# Reshaping a Nanobody Paratope Against a Gp49-like Protein

The target is a Gp49-like protein of the PF05973 family from Bacteroidales; the sequence used here may be only one domain of it. The binder is a nanobody, a single antibody domain that contacts its target mainly through three loops, CDR1 to CDR3. Everything below, structures and outcomes alike, is computed by a structure prediction model rather than measured, and real binding may differ.

Target sequence: MDEQIREIFYSEDYESFYSMLNVRQQEKYDYVEHIIKTQRIVNSKFIKKIEGSEFYEARISVGSDEYRTIVFAINASNFVDCSQVLFLNSFLKKDKKQYKKEVRKAEKLIEKYLED

Starting nanobody sequence: QVQLQESGGGLVMTGGSLRLSCAVSGRVDEVRAYAWFRQAPGKEREFVSGMNLFSGSTYSADSVKDRFTISRDKTKNTVYLQMNSLKPEDTAVYYCAANRFGIREGDFGVSAFFYWGQGTQVTVSS

Structure prediction before any mutation:
Amino acid sequence: MDEQIREIFYSEDYESFYSMLNVRQQEKYDYVEHIIKTQRIVNSKFIKKIEGSEFYEARISVGSDEYRTIVFAINASNFVDCSQVLFLNSFLKKDKKQYKKEVRKAEKLIEKYLED
Amino acid sequence: QVQLQESGGGLVMTGGSLRLSCAVSGRVDEVRAYAWFRQAPGKEREFVSGMNLFSGSTYSADSVKDRFTISRDKTKNTVYLQMNSLKPEDTAVYYCAANRFGIREGDFGVSAFFYWGQGTQVTVSS
């Protein structure tokens, strides 16, 4: 088994979305989570910086559907160096307006979690 | 903030049983995971058993699987560790821990928890 180099924490919003997925969808999510847990440098088809923010998007493809999870690197300024990440919210990608809404939602979630 | 206070430790004979309690106060509604850890003299703190509050799933270290059970009384805001068939190697200080994030099997490490109790000593004699 690949050695785990990152711990993933899950917001309630993420867990709620994940729980409504079917088995095939969950298997694809689990695969991307495994990649994030085990690879120092993650291919951009799985993880990518969101321009203009401190977040990353995890990218999950299920057939023709493209899902996104907003991810925050907790203990480093960049994804390569971090060992702890937080999965904030997840959604089926539709359009730019929805995407911006999800990023703003993530901003509110992170403020709640990091303020202690 | 979340405060944790362990109790129920003590001296017990090999083969005996003990139930540890962890009283939880403060922002209890924000907690999403609980765990028990233990630390024997000269050793690093190690995971014993944990619970994800969203899924209700529980997990235990292989060394205590089938002997130790984590549980929770929601009305009392208390987390328990039932320890059966105790062995001398179970002697340690036991710590209750909590986190505001969900944690899945395989990720229950010391670094995953932000709130800790003071610990309660369990001593198993032969």
């Amino acid at each position: 088994m690949d050695e785990q180099i990152r711990e993933i924490f899950y917001s309630e919003d993420y867990e709620s979305f994940y729980s409504m997925l079917n088995v095939r969808q969950q298997e694809k999510y689990d695969y991307v989570e495994h990649i994030i847990k085990t690879q120092r440098i993650v291919n951009s088809k799985f993880i990518k910086k969101i321009e203009g923010s401190e977040f990353y998007e995890a990218r999950i493809s299920v057939g023709s559907d493209e899902y996104r999870t907003i991810v925050f690197a907790i203990n480093a300024s960049n994804f390569v160096d971090c060992s702890q990440v937080l999965f904030l919210n997840s959604f089926l990608k539709k359009d730019k307006k929805q995407y911006k809404k999800e990023v703003r939602k993530a901003e509110k979630l992170i403020e709640k979690y990091l303020e202690d | 903030q979340v405060q944790l206070q362990e109790s129920g430790g003590g001296l017990v004979m090999t083969g005996g049983s003990l139930r540890l309690s962890c009283a939880v106060s403060g922002r209890v509604d924000e907690v999403r995971a609980y765990a028990w850890f233990r630390q024997a003299p000269g050793k690093e703190r190690e995971f014993v058993s944990g619970m994800n509050l969203f899924s209700g799933s529980t997990y235990s270290a292989d060394s205590v699987k089938d002997r130790f059970t984590i549980s929770r009384d929601k009305t009392k805001n208390t987390v328990y560790l039932q320890m059966n068939s105790l062995k001398p190697e179970d002697t340690a200080v036991y710590y209750c821990a909590a986190n505001r994030f969900g944690i899945r099997e395989g990720d229950f490490g010391v670094s995953a928890f932000f709130y800790w109790g003071q610990g309660t000593q369990v001593t198993v004699s032969s």

Residues are numbered sequentially along each chain, not by an antibody scheme.

The target's site combines helices, strand edges and loops. Its helices supply acidic residues, Glu12, Glu15 and Glu33, along with the basic Lys37. Beside them lies a greasier area formed by Phe9, Leu86 and Tyr113, with Tyr10 and Ile74 nearby.

In the starting model, CDR3 does most of the work. Binder Phe101 packs on target Phe9, Leu86 and Tyr113, while binder Arg104 pairs with Glu33 and binder Asp107 with Lys37. Binder Gly102 forms a backbone-to-backbone hydrogen bond with Tyr10. From the other loops, Arg32 in CDR1 pairs with Glu12, and Phe54 in CDR2 packs on Glu12, Glu15 and Ser16.

Each step below is compared with the running best, which at first is the starting design.

## Step 1: F101N

This change replaces a CDR3 phenylalanine with asparagine. Its predicted effect on binding is unfavorable, so the starting design remains the running best. Phe101 sits against target Phe9, Leu86 and Tyr113, a largely hydrophobic surface. With Asn101 the model no longer settles on a clear placement, so no replacement contacts can be read. A likely reason is that asparagine is smaller and polar, and offers little to a greasy surface.

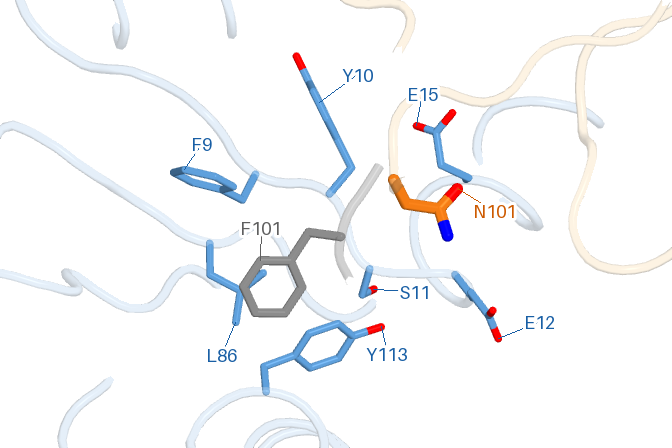
Close-up of F101N, with the old side chain in gray, the new one in orange and target residues, including Phe9, Leu86 and Tyr113, in blue. These views use one predicted model apiece and draw its polar contacts as dashes; the text counts only contacts that most of the models share.

## Step 2: F101E

The same phenylalanine now becomes glutamate. F101E, within the binding region of the binder, is predicted to disfavor binding to the target, and by a large margin. The running best stays as it was. The contacts at stake are again those with Phe9, Leu86 and Tyr113, and the variant's own arrangement is too uncertain to interpret. Glutamate probably suits this surface badly because it brings a negative charge to a hydrophobic area.

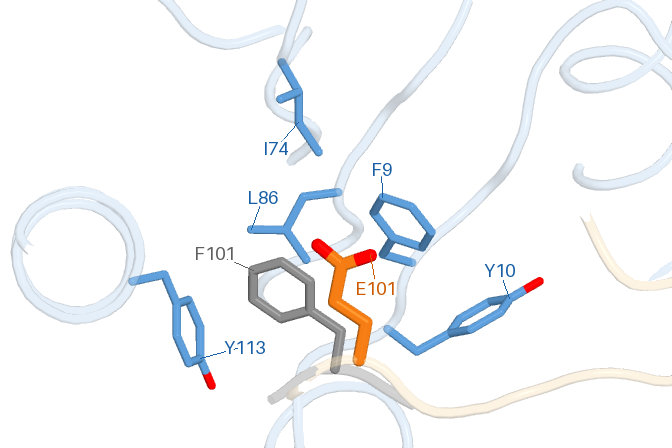
Close-up of F101E, laid onto the earlier design's pose, with target Phe9, Tyr10, Ile74, Leu86 and Tyr113.

## Step 3: A112Y

Here a small CDR3 alanine becomes tyrosine. Following A112Y, the modelled binder–target complex shows improved binding, and the change is carried forward. Ala112 only packs on target Phe9. Tyr112 keeps that contact, adds packing on Glu7 and gains a hydrogen bond to Gln4. Elsewhere, binder Arg32 switches its salt bridge from Glu12 to Glu15, binder Ile103 begins to pack on Phe9, and binder Phe54 keeps Glu15 but loses Glu12 and Ser16. The gain plausibly comes from tyrosine's larger, aromatic side chain, which can also form hydrogen bonds.

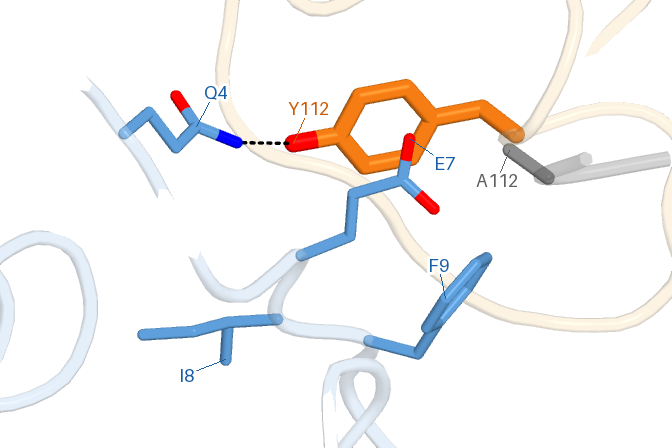
Close-up of A112Y, with target Gln4, Glu7, Ile8 and Phe9.

## Step 4: F54I and D107T

Two changes arrive together: F54I in CDR2 and D107T in CDR3. Their combined predicted effect on binding is strongly unfavorable, and neither is kept. In the running best, Phe54 packs on target Glu15 and Asp107 forms a salt bridge with Lys37. Neither new residue has a dependable modelled position. Threonine carries no charge to pair with Lys37, which may contribute, but this step cannot divide the blame between the two changes.

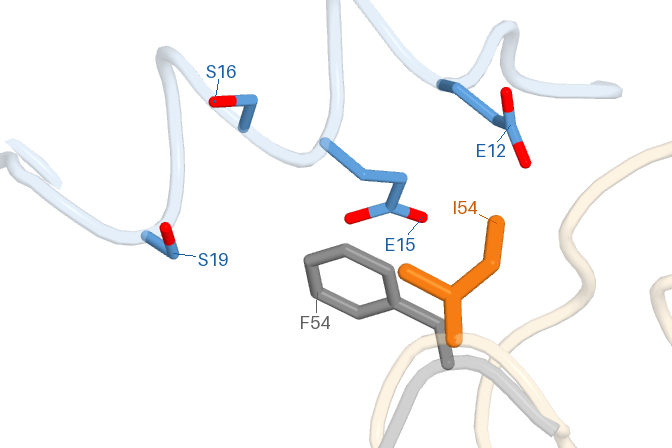
Close-up of F54I, with target Glu12, Glu15, Ser16 and Ser19.

## Step 5: Y115R

This change puts arginine in place of a tyrosine near the end of CDR3. Y115R is predicted to disfavor binding to the target strongly, and the running best is unchanged. Tyr115 has only a marginal contact with target Asp116. Arginine's positive charge might seem a good match for that aspartate, yet the model finds no reliable pose for it. So slight a contact does not explain so large a loss.

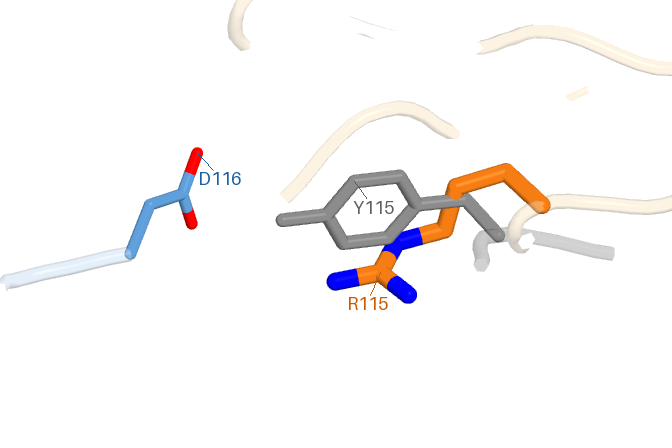
Close-up of Y115R, with target Asp116.

## Step 6: Y115N

The same tyrosine is changed to asparagine. Following Y115N, the modelled complex shows severely impaired binding, and the running best again stands. The starting point is the same marginal touch on Asp116, and the new arrangement is equally unclear. Arginine and asparagine differ in size and charge but both lack an aromatic ring, so the ring may matter here. The target contacts do not show how.

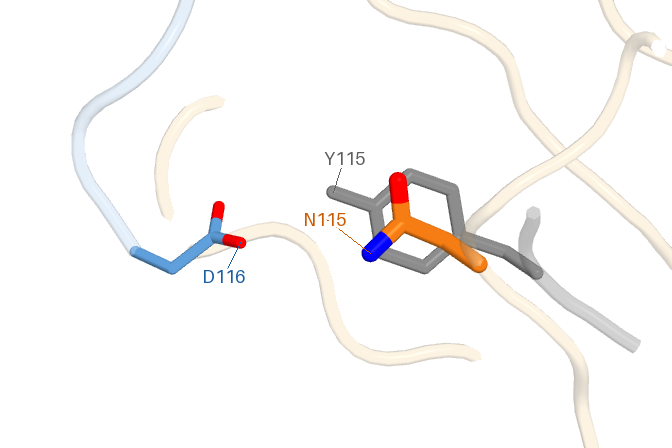
Close-up of Y115N, with target Asp116.

## Step 7: S111I

A CDR3 serine becomes isoleucine. The predicted effect of S111I on binding is strongly unfavorable, and the change is dropped. Ser111 hydrogen-bonds to target Glu7, and its backbone hydrogen-bonds to Gln84. No trustworthy pose emerges for Ile111. The isoleucine side chain is bulkier and cannot form hydrogen bonds, which probably makes it a poor neighbor for these polar partners.

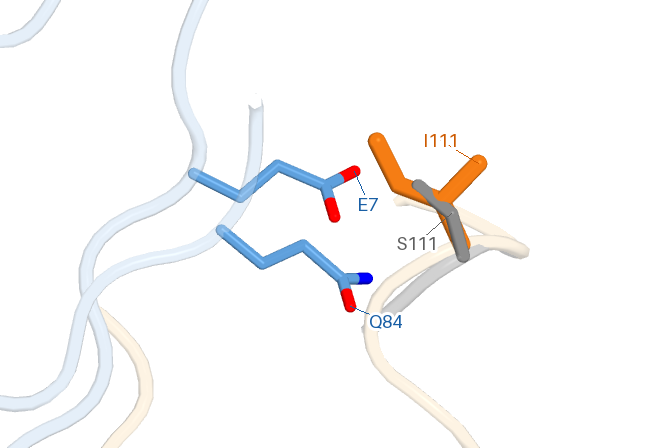
Close-up of S111I, laid onto the earlier design's pose, with target Glu7 and Gln84.

## Step 8: D107G

Asp107 is now changed on its own, to glycine. D107G within the binding region is predicted to disfavor binding to the target by a wide margin, so the aspartate stays. Its salt bridge with target Lys37 is the contact at risk, and the model offers no firm picture of what follows. Glycine has no side chain with which to answer the lysine's charge, the likeliest reason for the loss. Removing this aspartate is therefore predicted to be costly even without a change at position 54.

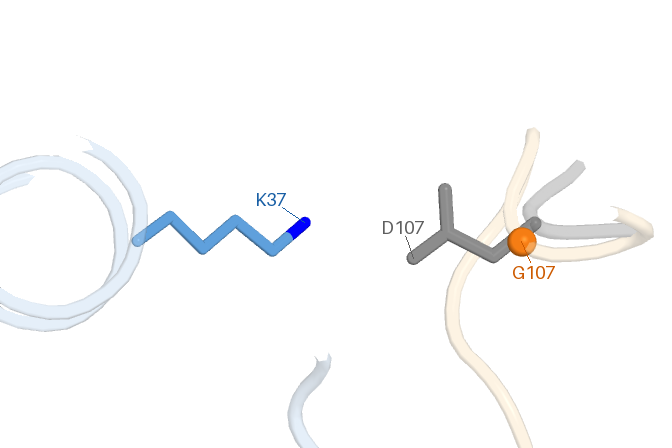
Close-up of D107G, laid onto the earlier design's pose, with target Lys37.

## Step 9: F54R

CDR2 position 54 changes from phenylalanine to arginine. Following F54R, the complex shows improved binding in the model, and Arg54 joins the running best. The listed contact hardly differs: Phe54 packs on target Glu15, and so does Arg54. The contacts alone therefore do not account for the gain, though a positive charge close to acidic Glu15 may help.

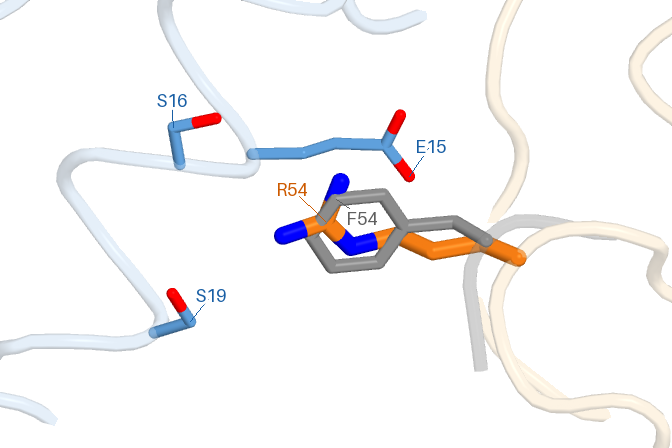
Close-up of F54R, with target Glu15, Ser16 and Ser19.

## Step 10: G102Y

A CDR3 glycine becomes tyrosine. The predicted effect of G102Y on binding is favorable, and the change is carried forward. Gly102 offers only its backbone hydrogen bond with target Tyr10. Tyr102 keeps that bond, packs on Tyr10, Ser11, Glu12 and Glu15, and hydrogen-bonds to Glu12. Nearby, binder Arg54 gains a salt bridge with Glu12 and a hydrogen bond to Ser19, while binder Asn99 packs on Phe9. In exchange, binder Arg32 loses its packing on Glu12 and binder Arg104 its salt bridge with Asp30. The likely benefit is a large aromatic side chain where there was none.

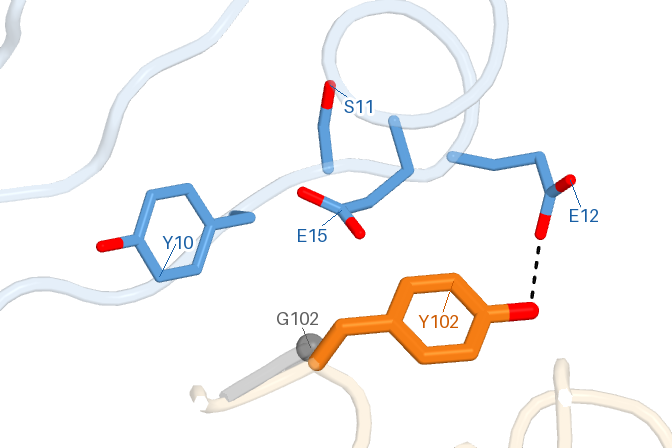
Close-up of G102Y, with target Tyr10, Ser11, Glu12 and Glu15.

## Step 11: R100L and F108W

Two CDR3 changes are made together: R100L and F108W. The pair is predicted to favor binding to the target, and both are kept. Yet Arg100 gives up a salt bridge with target Asp116, and Leu100 gains no steady contact in return. Position 108 has none before or after, and Tyr102 stops packing on Tyr10. The contacts do not explain the improvement, and nothing here separates one change from the other.

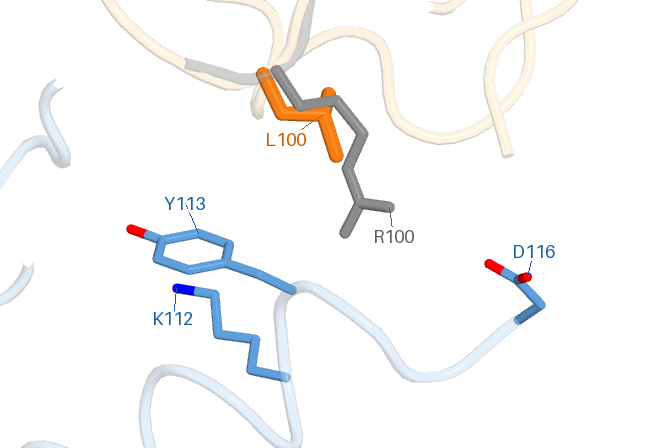
Close-up of R100L, with target Lys112, Tyr113 and Asp116.

## Step 12: R54F

This change returns position 54 to phenylalanine. Following R54F, the modelled complex shows essentially unchanged binding, so the running best keeps Arg54. The arginine pairs with target Glu12, packs on Glu15 and hydrogen-bonds to Ser19. Phe54 loses the charged and hydrogen-bonded contacts but packs on Glu15, Ser16 and Ser19. Broader packing may offset the lost polar contacts, so arginine's earlier advantage appears to depend on the surrounding design.

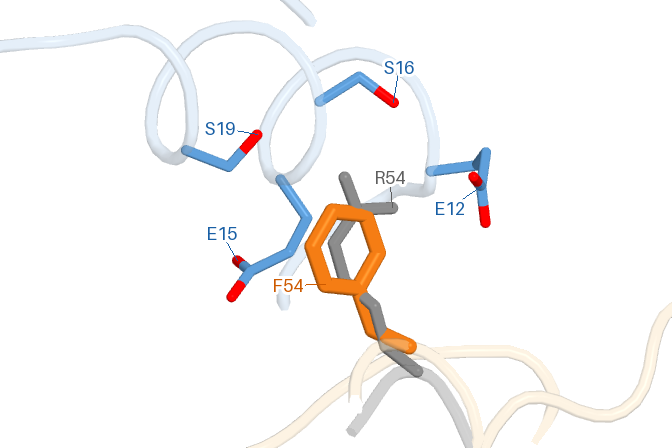
Close-up of R54F, with target Glu12, Glu15, Ser16 and Ser19.

## Step 13: Y102N

Tyr102 is changed to asparagine. The predicted effect of Y102N on binding is strongly unfavorable, and the tyrosine stays. Asn102 retains a good deal: the backbone bond with target Tyr10, the hydrogen bond to Glu12 and packing on Glu15. It even adds packing on Tyr10 and a hydrogen bond to that residue's backbone. What disappears is packing on Ser11 and Glu12, along with Arg54's hydrogen bond to Ser19. Since so much polar contact survives, the missing aromatic bulk is the likelier cause.

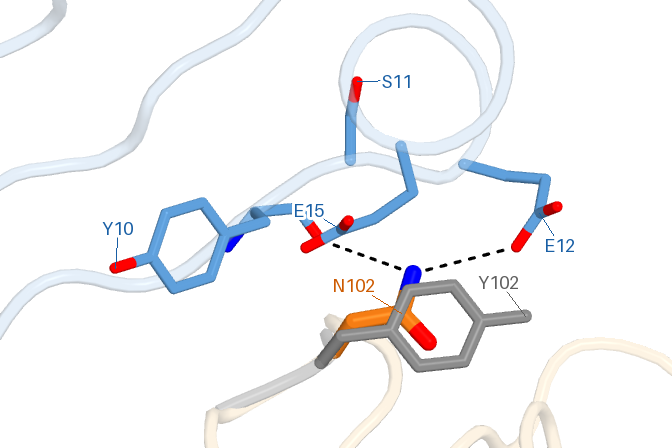
Close-up of Y102N, with target Tyr10, Ser11, Glu12 and Glu15.

## Step 14: F113L

A CDR3 phenylalanine becomes leucine. F113L within the binding region is predicted to favor binding to the target by a large margin, and it enters the running best. Phe113 has no steady target contact, whereas Leu113 packs on target Phe9 and Ile74. Binder Leu100 now packs on Tyr113, and binder Phe101 extends to Tyr10 and Ser11. There are losses too: Ser111 gives up its hydrogen bond to Glu7 and its backbone bond to Gln84, and Tyr112 its packing on Glu7. Leucine's smaller, flexible hydrophobic side chain may simply suit this greasy spot better.

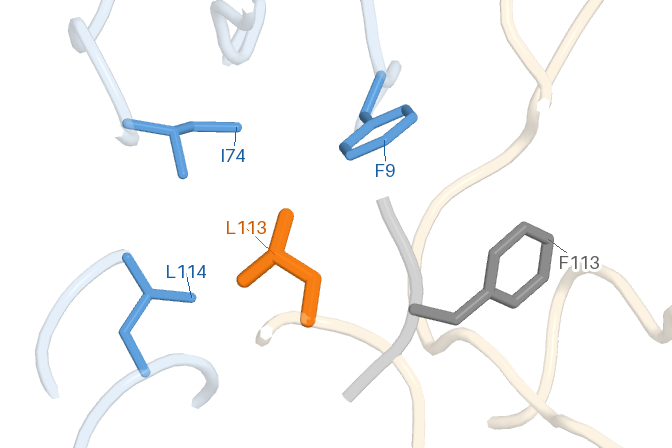
Close-up of F113L, with the old binder laid onto the new pose and target Phe9, Ile74 and Leu114.

## Step 15: R104W

A CDR3 arginine becomes tryptophan. Following R104W, the modelled complex shows severely impaired binding, and Arg104 is retained. Arg104 packs on target Tyr10 and forms salt bridges with Glu15 and Glu33. Trp104 has no well-defined position in the model. Tryptophan could still pack on a tyrosine, but it has no positive charge for the two glutamates, which probably explains the loss.

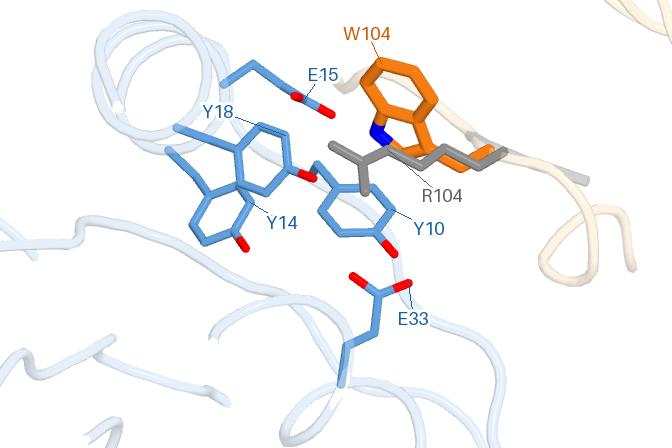
Close-up of R104W, laid onto the earlier design's pose, with target Tyr10, Tyr14, Glu15, Tyr18 and Glu33.

## The Final Design

The best design overall is the one reached with F113L. It combines A112Y, F54R, G102Y, R100L, F108W and F113L, and its predicted binding is far better than that of the starting nanobody.

Final nanobody sequence: QVQLQESGGGLVMTGGSLRLSCAVSGRVDEVRAYAWFRQAPGKEREFVSGMNLRSGSTYSADSVKDRFTISRDKTKNTVYLQMNSLKPEDTAVYYCAANLFYIREGDWGVSYLFYWGQGTQVTVSS

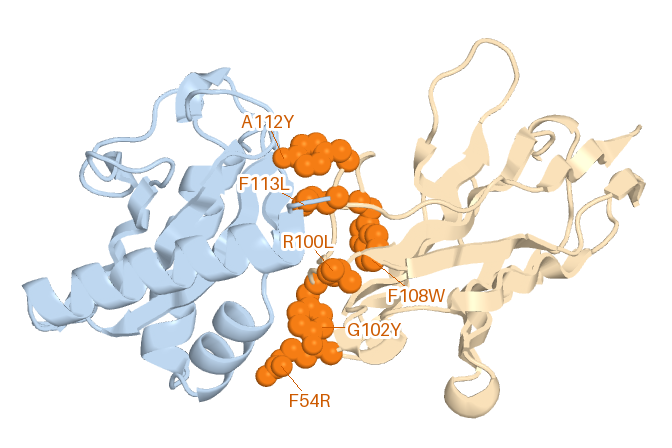
The whole final complex, with the target in pale blue, the binder in pale orange and the side chains that differ from the start as orange spheres.

## What This Target Wants from a Binder

The predictions favor a CDR3 that meets the target's greasy and charged areas with matching chemistry. At position 101, they favor phenylalanine against Phe9, Leu86 and Tyr113; polar asparagine fares worse and charged glutamate far worse. Leucine at 113 and tyrosine at 112 add to the contacts around Phe9 and Ile74.

Charge matters beside this area. Arginine at 104 suits Glu15 and Glu33, and aspartate at 107 suits Lys37; the replacements tried at either position are best avoided. Tyrosine at 102 is favored for its aromatic bulk over Glu12 and Glu15, since asparagine falls far short despite keeping several polar contacts. Serine at 111 is preferred to isoleucine.

Other lessons are looser. Position 54 accepts arginine or phenylalanine about equally in the later design, while isoleucine was tried only alongside a change at 107. Tyrosine at 115 is worth keeping, though its target contacts do not say why. Leucine at 100 and tryptophan at 108 came as a pair, so their separate merits remain unknown.